The target is a thioredoxin family protein from a Thermoplasmata archaeon. Its site spans helices, strands and loops, where acidic side chains lie alongside a hydrophobic patch.

Target sequence: MDPVDLEFVGDSDWEESVLGAEGAVLVEFWSPTCAVCRVMEPRLQRVVEDLADRAAFFRVDVTEEEDLLWAYEVMSTPTFIAFRDTEPVGALYGEVDVTELENLLLDAIEGQR

Starting minibinder, 85 residues: NKEERRLAFRLLMILIRLMKKHPHVPAEEIRKEFKELAYEEVKEHLPPGSTEEEIEEIYEKAMKRIKRIANILLFRHEKRRKALQ

Here is the predicted structure of the unmutated complex.
């Protein structure tokens, strides 16, 4: 199974990508040495397959983007943050089920309840 | 709107970079300098000839949007600063 090839973003393109997206966005804060991130890769792939036509997906390399970590208070990897209309609306941390991750993004797609 | 949120993000990045450049400066002094830099950033992104009232209005909206995060960052900055003493 090939890993999901999510677009990497950093502080230089954050405005146009994450803040410029129409509708919902899911961002994974990730690092190349993160074992839990590797565990989560097939679950994230499932979420992308299920919801790619309803949301944008991005990845941040935390070893390169310290300022974004400060801005969003990211303290560990993986951290998943869902955005709606440029606002963070929810987050999940570490190893989570596909259902939990899908529900986070569905809440952003449909509006927080 | 999206333009207000983008401007707010730029201001937040200014604050973060200011704190990183000046780890020994008290948070209250960082806040003062940040406000000046933020005002100039807003002025620079508005059309030439914009009135002081127009600049102030956009500045206040952007500052209000980042207020919660900026306060958290300044609190953490002060904690880091005291730990360096």
């Amino acid at each position: 199974m090939d890993p999901v090839d999510l677009e990497f973003v950093g502080d230089s393109d954050w405005e146009e990508s994450v803040l410029g997206a129409e509708g919902a966005v899911l961002v994974e804060f990730w690092s190349p040495t993160c074992a839990v991130c590797r565990v989560m890769e097939p679950r994230l792939q499932r979420v992308v397959e299920d919801l790619a036509d309803r949301a944008a997906f991005f990845r941040v390399d935390v070893t390169e983007e310290e300022d974004l970590l400060w801005a969003y208070e990211v303290m560990s990897t993986p951290t998943f943050i869902a955005f709606r209309d440029t606002e963070p609306v929810g987050a999940l941390y570490g190893e989570v089920d596909v259902t939990e991750l899908e529900n986070l993004l569905l809440d952003a797609i449909e509006g927080q309840r | 709107n999206k333009e207000e949120r983008r401007l707010a993000f730029r201001l937040l990045m200014i604050l973060i970079r200011l704190m990183k450049k000046h780890p020994h400066v008290p948070a209250e002094e960082i806040r003062k300098e940040f406000k000046e830099l933020a005002y100039e950033e807003v002025k620079e992104h508005l059309p030439p000839g914009s009135t002081e009232e127009e600049i102030e209005e956009i500045y206040e909206k952007a500052m209000k949007r980042i207020k919660r995060i900026a306060n958290i960052l300044l609190f953490r900055h002060e904690k880091r600063r005291k730990a360096l003493q």

Every structure and outcome here comes from computational prediction, and none is measured. At the start, binder helix 1 lies against target W14, L19, L68, W70 and A71, with support from helices 3 and 4. Each substitution is made in the binder, on the current lead, meaning the best design so far.

## L73A

How would binding shift if the binder took on L73A? It would likely weaken. In helix 3, L73 rests against target W70. Alanine has much less surface to offer the indole ring, which may be why this design cannot be placed reliably on the target.

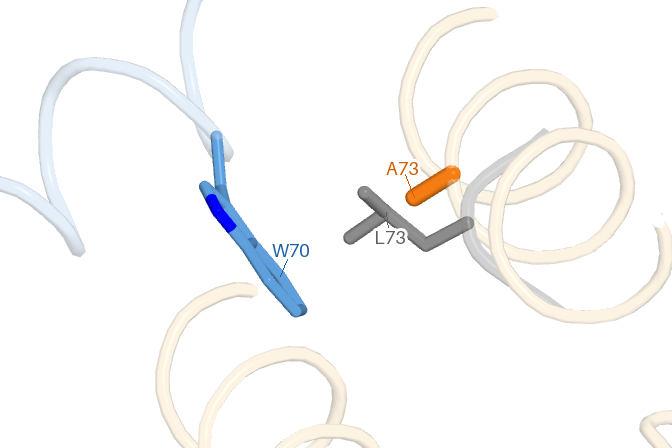
L73A beside target W70, with the old side chain gray, the new one orange and the target's residues blue. Throughout, dashed lines are the polar contacts of just the one model drawn; the text counts only contacts that most of the models share.

## I16V

With I16V, would you expect a stronger or weaker binder? Weaker, by prediction. I16 in helix 1 fits against target D67, W70 and A71. Valine is one carbon shorter and may fill that space less well, though its placement is uncertain.

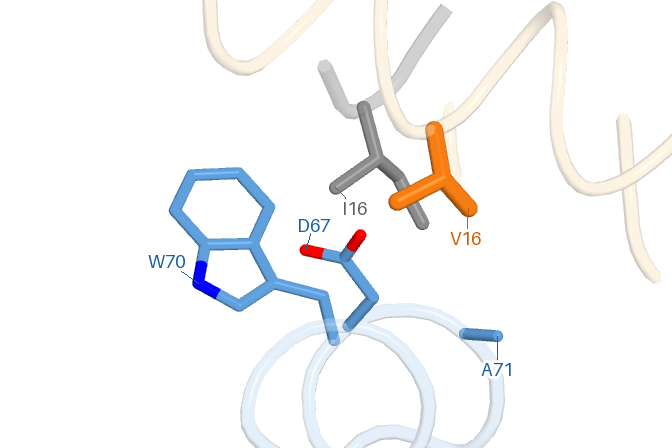
I16V with target D67, W70 and A71.

## R6A

How would you characterise the effect of R6A? Very unfavourable: predicted binding suffers greatly. R6 in helix 1 lies along target E15, and with alanine no dependable pose emerges. Losing both packing and a positive charge near an acidic surface is a plausible cause.

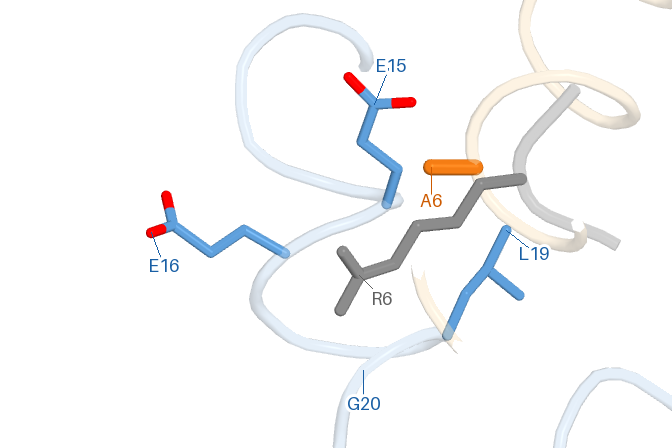
R6A with target E15, E16, L19 and G20.

## R80K

What does R80K do to binding? It is predicted to erode it. R80 in helix 4 leans on target W70. Lysine keeps the charge, so arginine's flat guanidinium group may suit the ring better, but the new arrangement is too uncertain to confirm this.

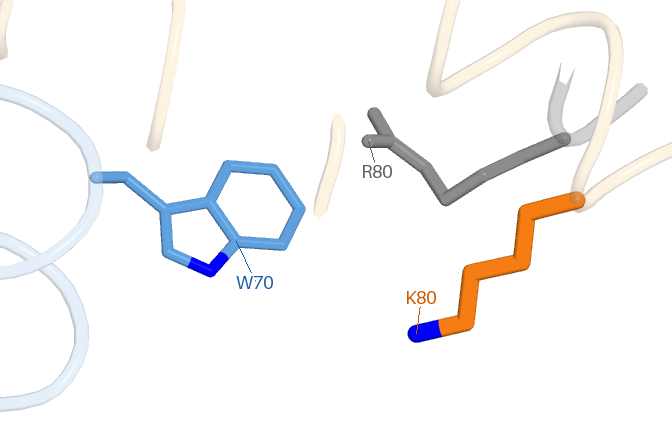
R80K beside target W70.

## M13H

Does M13H enhance binding? No, predicted binding is sharply diminished. M13 in helix 1 only grazes target D67 and A71, and the new design has no trustworthy pose, so contacts explain little. Perhaps a rigid, polar ring fits poorly where flexible methionine sits.

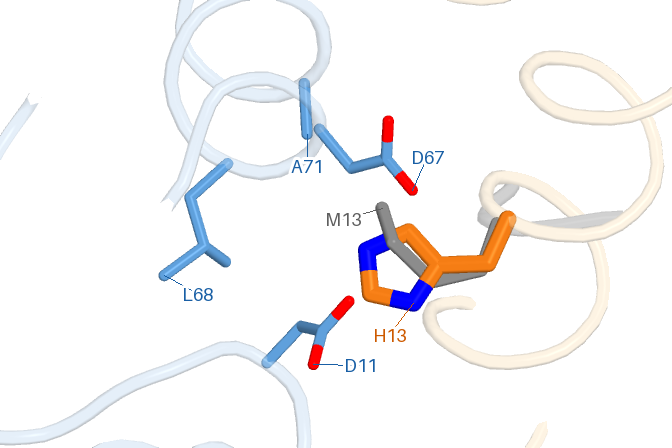
M13H laid onto the earlier pose, with target D11, D67, L68 and A71.

## L12I+I69K

How would binding respond to L12I+I69K? It would probably weaken. L12 in helix 1 touches target A71, and I69 in helix 3 touches target E73. Lysine might seem a natural partner for that glutamate, yet the complex becomes uncertain, and neither substitution can be blamed alone.

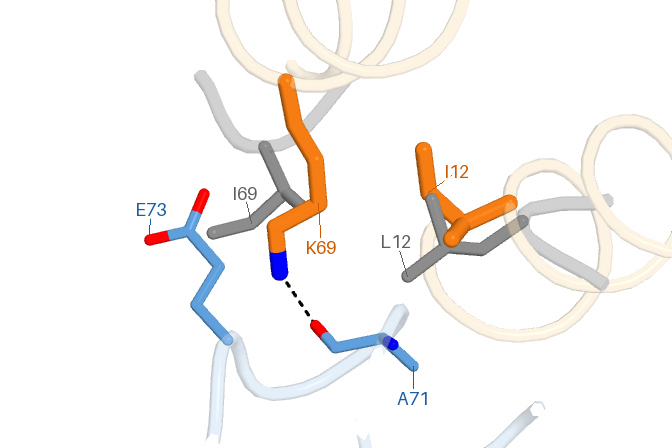
L12I+I69K with target A71 and E73.

## K2Y

Would K2Y make a stronger or weaker binder? A weaker one is predicted. At the start of helix 1, K2 hydrogen bonds to the backbone of target G20 and A21, pairs with E22 and touches T86. Tyrosine cannot supply that salt bridge, which may explain why the binder has no clear placement.

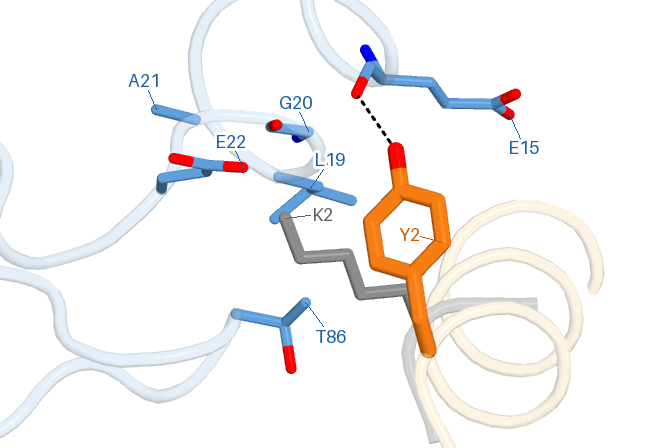
K2Y with target G20, A21, E22 and T86.

## R10K+R17M

What is the effect of R10K+R17M? Strongly unfavourable in the prediction. In helix 1, R10 packs and pairs with target E15, while R17 forms salt bridges to target D11 and D67. Lysine shortens the reach at one position and methionine removes the charge at the other. Either could matter, and no reliable pose is available to inspect.

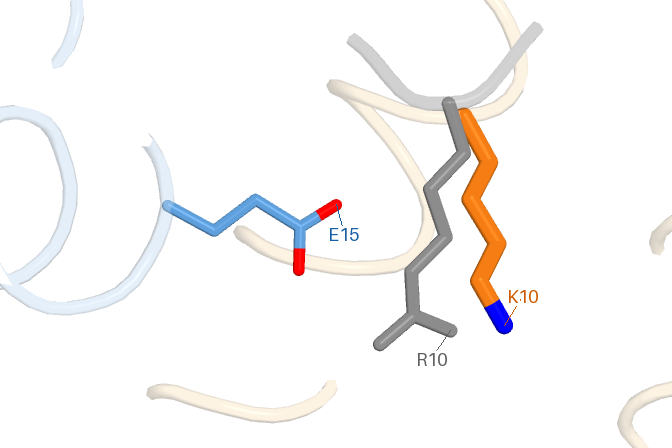
R10K beside target E15.

## F9I+L12I

How does F9I+L12I change binding? It erodes predicted binding severely. Binder F9 in helix 1 nestles among target W14, L19 and L68, with L12 nearby on target A71. Isoleucine lacks the broad ring and branches close to the backbone, so the fit may suffer at either position. The resulting pose is uncertain.

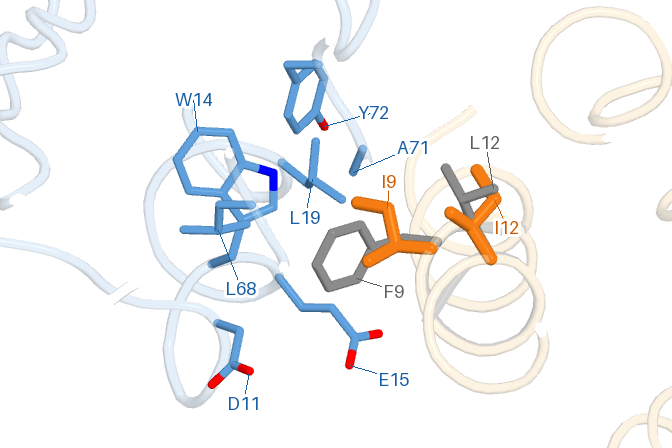
F9I+L12I laid onto the earlier pose, with target W14, L19, L68 and A71.

## I72T

Is binding enhanced by I72T? Yes, the prediction improves, and this design becomes the current lead. Both side chains at this helix 3 position merely brush target E73. Elsewhere, binder R5 gains packing against target E87, and binder R6 a hydrogen bond to the backbone of target E15. A smaller, more polar residue may let the binder settle better.

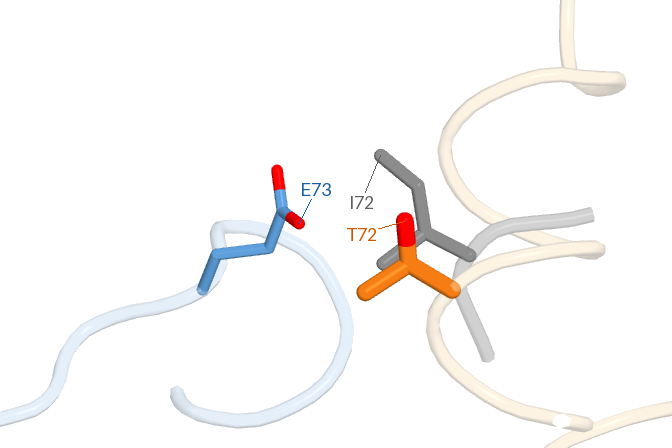
I72T beside target E73.

## I16V alongside T72

How would binding shift with I16V now that T72 is present? It would likely weaken greatly. Valine still meets target D67, W70 and A71, but the contacts just gained by binder R5 and R6 disappear, and target E73 trades its salt bridge with binder R68 for one with R76. Isoleucine's extra carbon may help seat the whole interface.

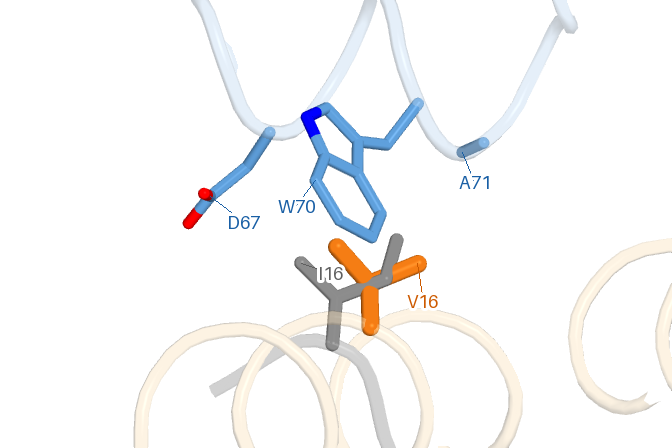
I16V with target D67, W70 and A71.

## F9R

Would you call the F9R design a stronger or weaker binder? Far weaker, as modelled. F9 contacts target W14, E15, L19 and L68 in the current lead, whereas arginine yields no convincing complex. Despite the nearby acid, placing a charge in this hydrophobic patch is probably costly.

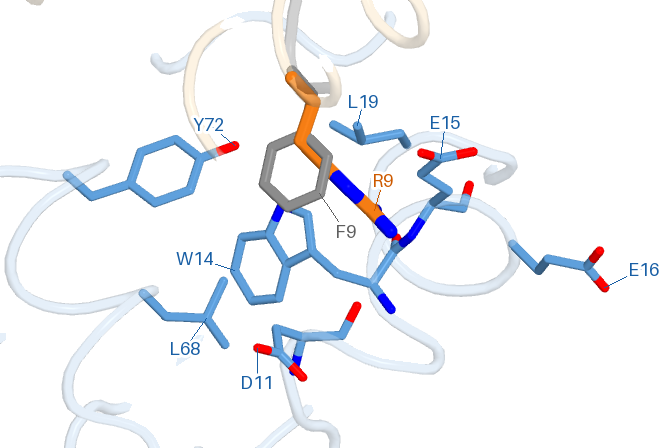
F9R laid onto the earlier pose, with target W14, E15, L19 and L68.

## L12D

How would you judge L12D? Very unfavourable: computed binding falls steeply. L12 makes a nonpolar contact with target A71, and with aspartate the pose is unresolved. A short, negative side chain probably packs poorly here and is repelled by the acidic site.

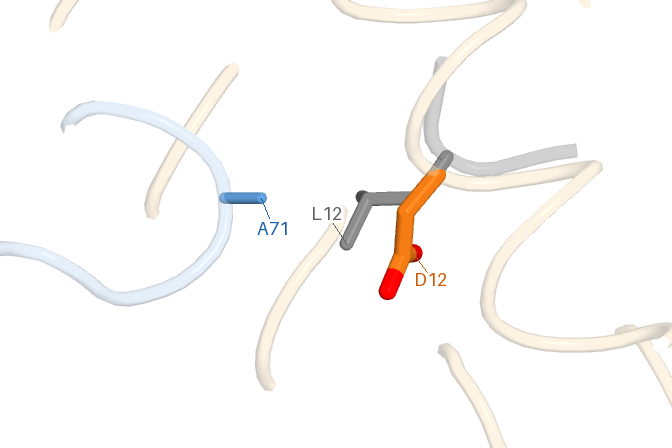
L12D beside target A71.

## K20R

What does K20R do to binding? It boosts predicted binding and is carried forward. K20 in helix 1 forms salt bridges with target E66 and D67 and rests on W70. Arginine keeps all of these and adds packing against E66, probably through its longer, broader side chain.

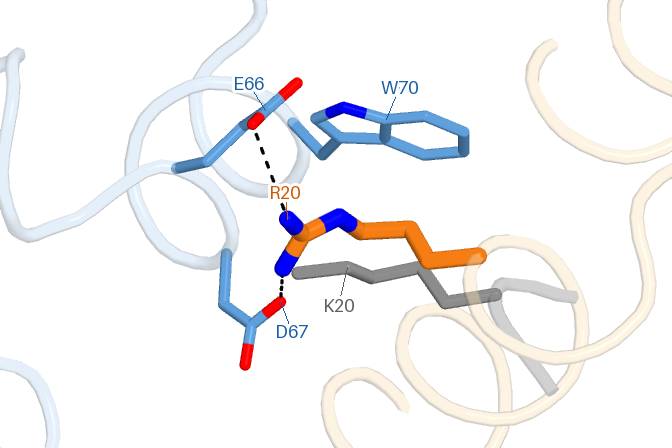
K20R with target E66, D67 and W70.

## R5K+H77N

Does R5K+H77N enhance binding? Yes, by prediction, and both join the current lead. In helix 1, R5 hydrogen bonds to target D85 and T86 and lies against T86 and E87. K5 instead packs against D85 and T86 and forms a salt bridge with D85.

In a binder loop, N77 makes a backbone hydrogen bond to target E73, where histidine has no lasting contact. Binder R68 switches from target E73 to E87, and binder I69 gains target Y72 and P88. Either substitution could drive this rearrangement.

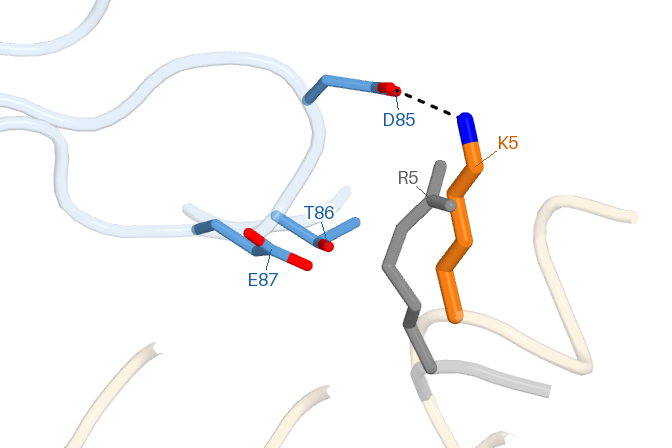
R5K with target D85, T86 and E87.

## M19L+R65V

How would binding move with M19L+R65V? It would likely weaken. L19 in helix 1 meets target W70 more fully than methionine does, while V65 in helix 3 gives up a faint contact with target E87. The binder shifts: its K5 moves from target D85 to E87, its K2 gains T86, and its F9 loses E15. Closer local packing need not improve the whole.

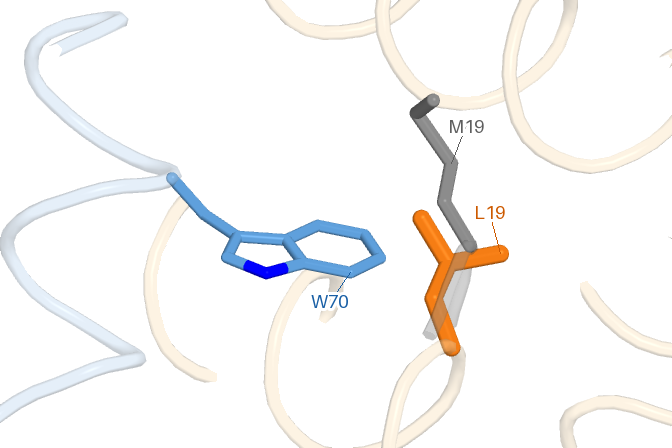
M19L beside target W70.

## K2R+Y59L+L74G

Would K2R+Y59L+L74G give a stronger or weaker binder? Stronger, as computed, so all three are kept. By now K2 only skims target E22. R2 forms a salt bridge there, packs against target G20 and hydrogen bonds to the backbone of G20 and A21. Binder positions 59 in helix 3 and 74 in a loop make no steady target contact before or after. Arginine offers the visible explanation, but its share is not isolated.

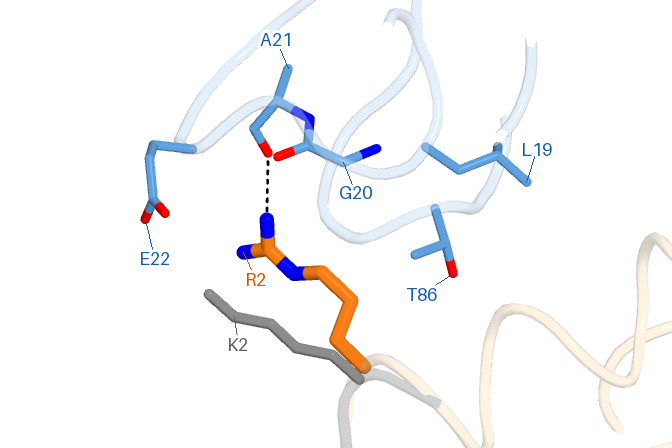
K2R with target G20, A21 and E22.

## T72H

What effect does T72H have? A very unfavourable one on predicted binding. Binder T72 now sits against target strand residues P88 and V89, which histidine scarcely touches. Binder M13 loses target D11 and binder L73 loses target Y72, although binder F75 gains target A71. As with isoleucine, a side chain larger than threonine seems to fit less well.

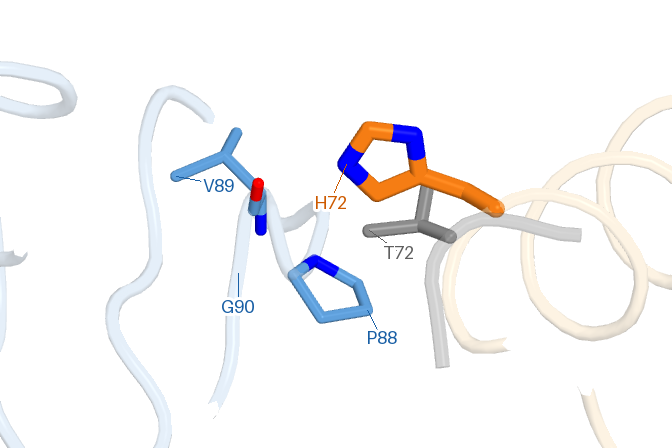
T72H with target P88, V89 and G90.

## R17I

Is binding enhanced by R17I? No, it is predicted to diminish. Isoleucine gives up the salt bridges to target D11 and D67 and finds no steady partner. Binder R6, M13 and I16 also lose some packing, though R65 gains target E87. The charge pairing probably helps hold helix 1 in place.

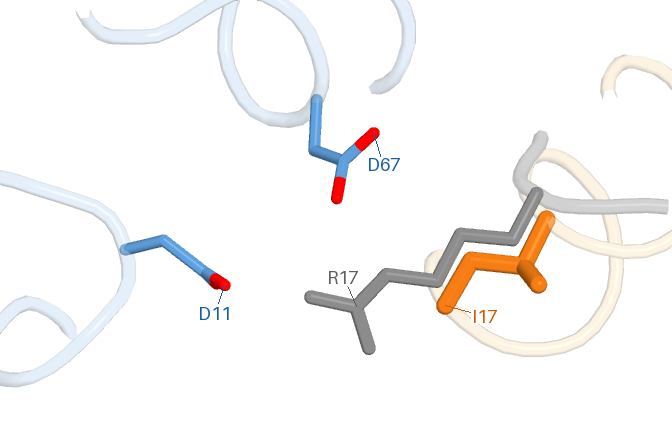
R17I with target D11 and D67.

## What the target wants

The best design carries K2R+R5K+K20R+Y59L+I72T+L74G+H77N. It is predicted to bind far better than the start, with a confidently modelled interface.

Final sequence: NREEKRLAFRLLMILIRLMRKHPHVPAEEIRKEFKELAYEEVKEHLPPGSTEEEIEEILEKAMKRIKRIANTLGFRNEKRRKALQ

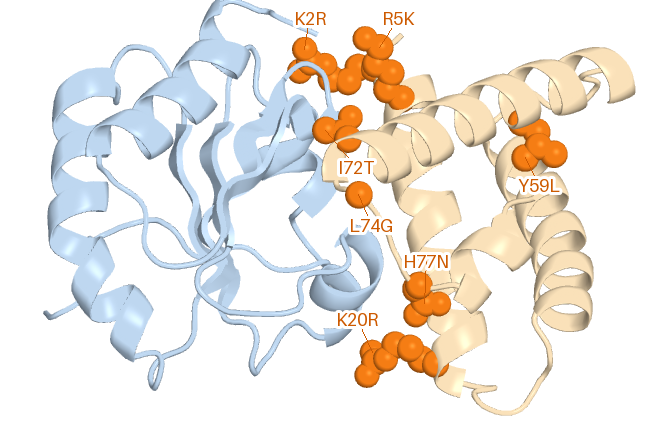
The final complex, with the target pale blue, the binder pale orange and side chains that differ from the start as orange spheres.

The predictions favour a hydrophobic face on binder helix 1: F9 against target W14, L19 and L68, L12 against target A71, and I16 against target W70 and A71, with methionine kept at 13.

Around that face, they favour long, positive side chains. Binder R2 meets target E22, R6 and R10 meet E15, R17 meets D11 and D67, and R20 meets E66 and D67. Arginine outperforms lysine in single substitutions at 20 and 80, while lysine at 5 is supported only together with N77.

Further along, the favoured design sets a small threonine at 72 against target P88 and V89, with nonpolar I69 and L73 on target Y72 and P88. The binder's following loop and R80 engage target E73.

The predictions argue against charge at binder positions 9 and 12, histidine at 13 or 72, shorter side chains at 16 or 73, and removing the positive charge at 2, 6 or 17.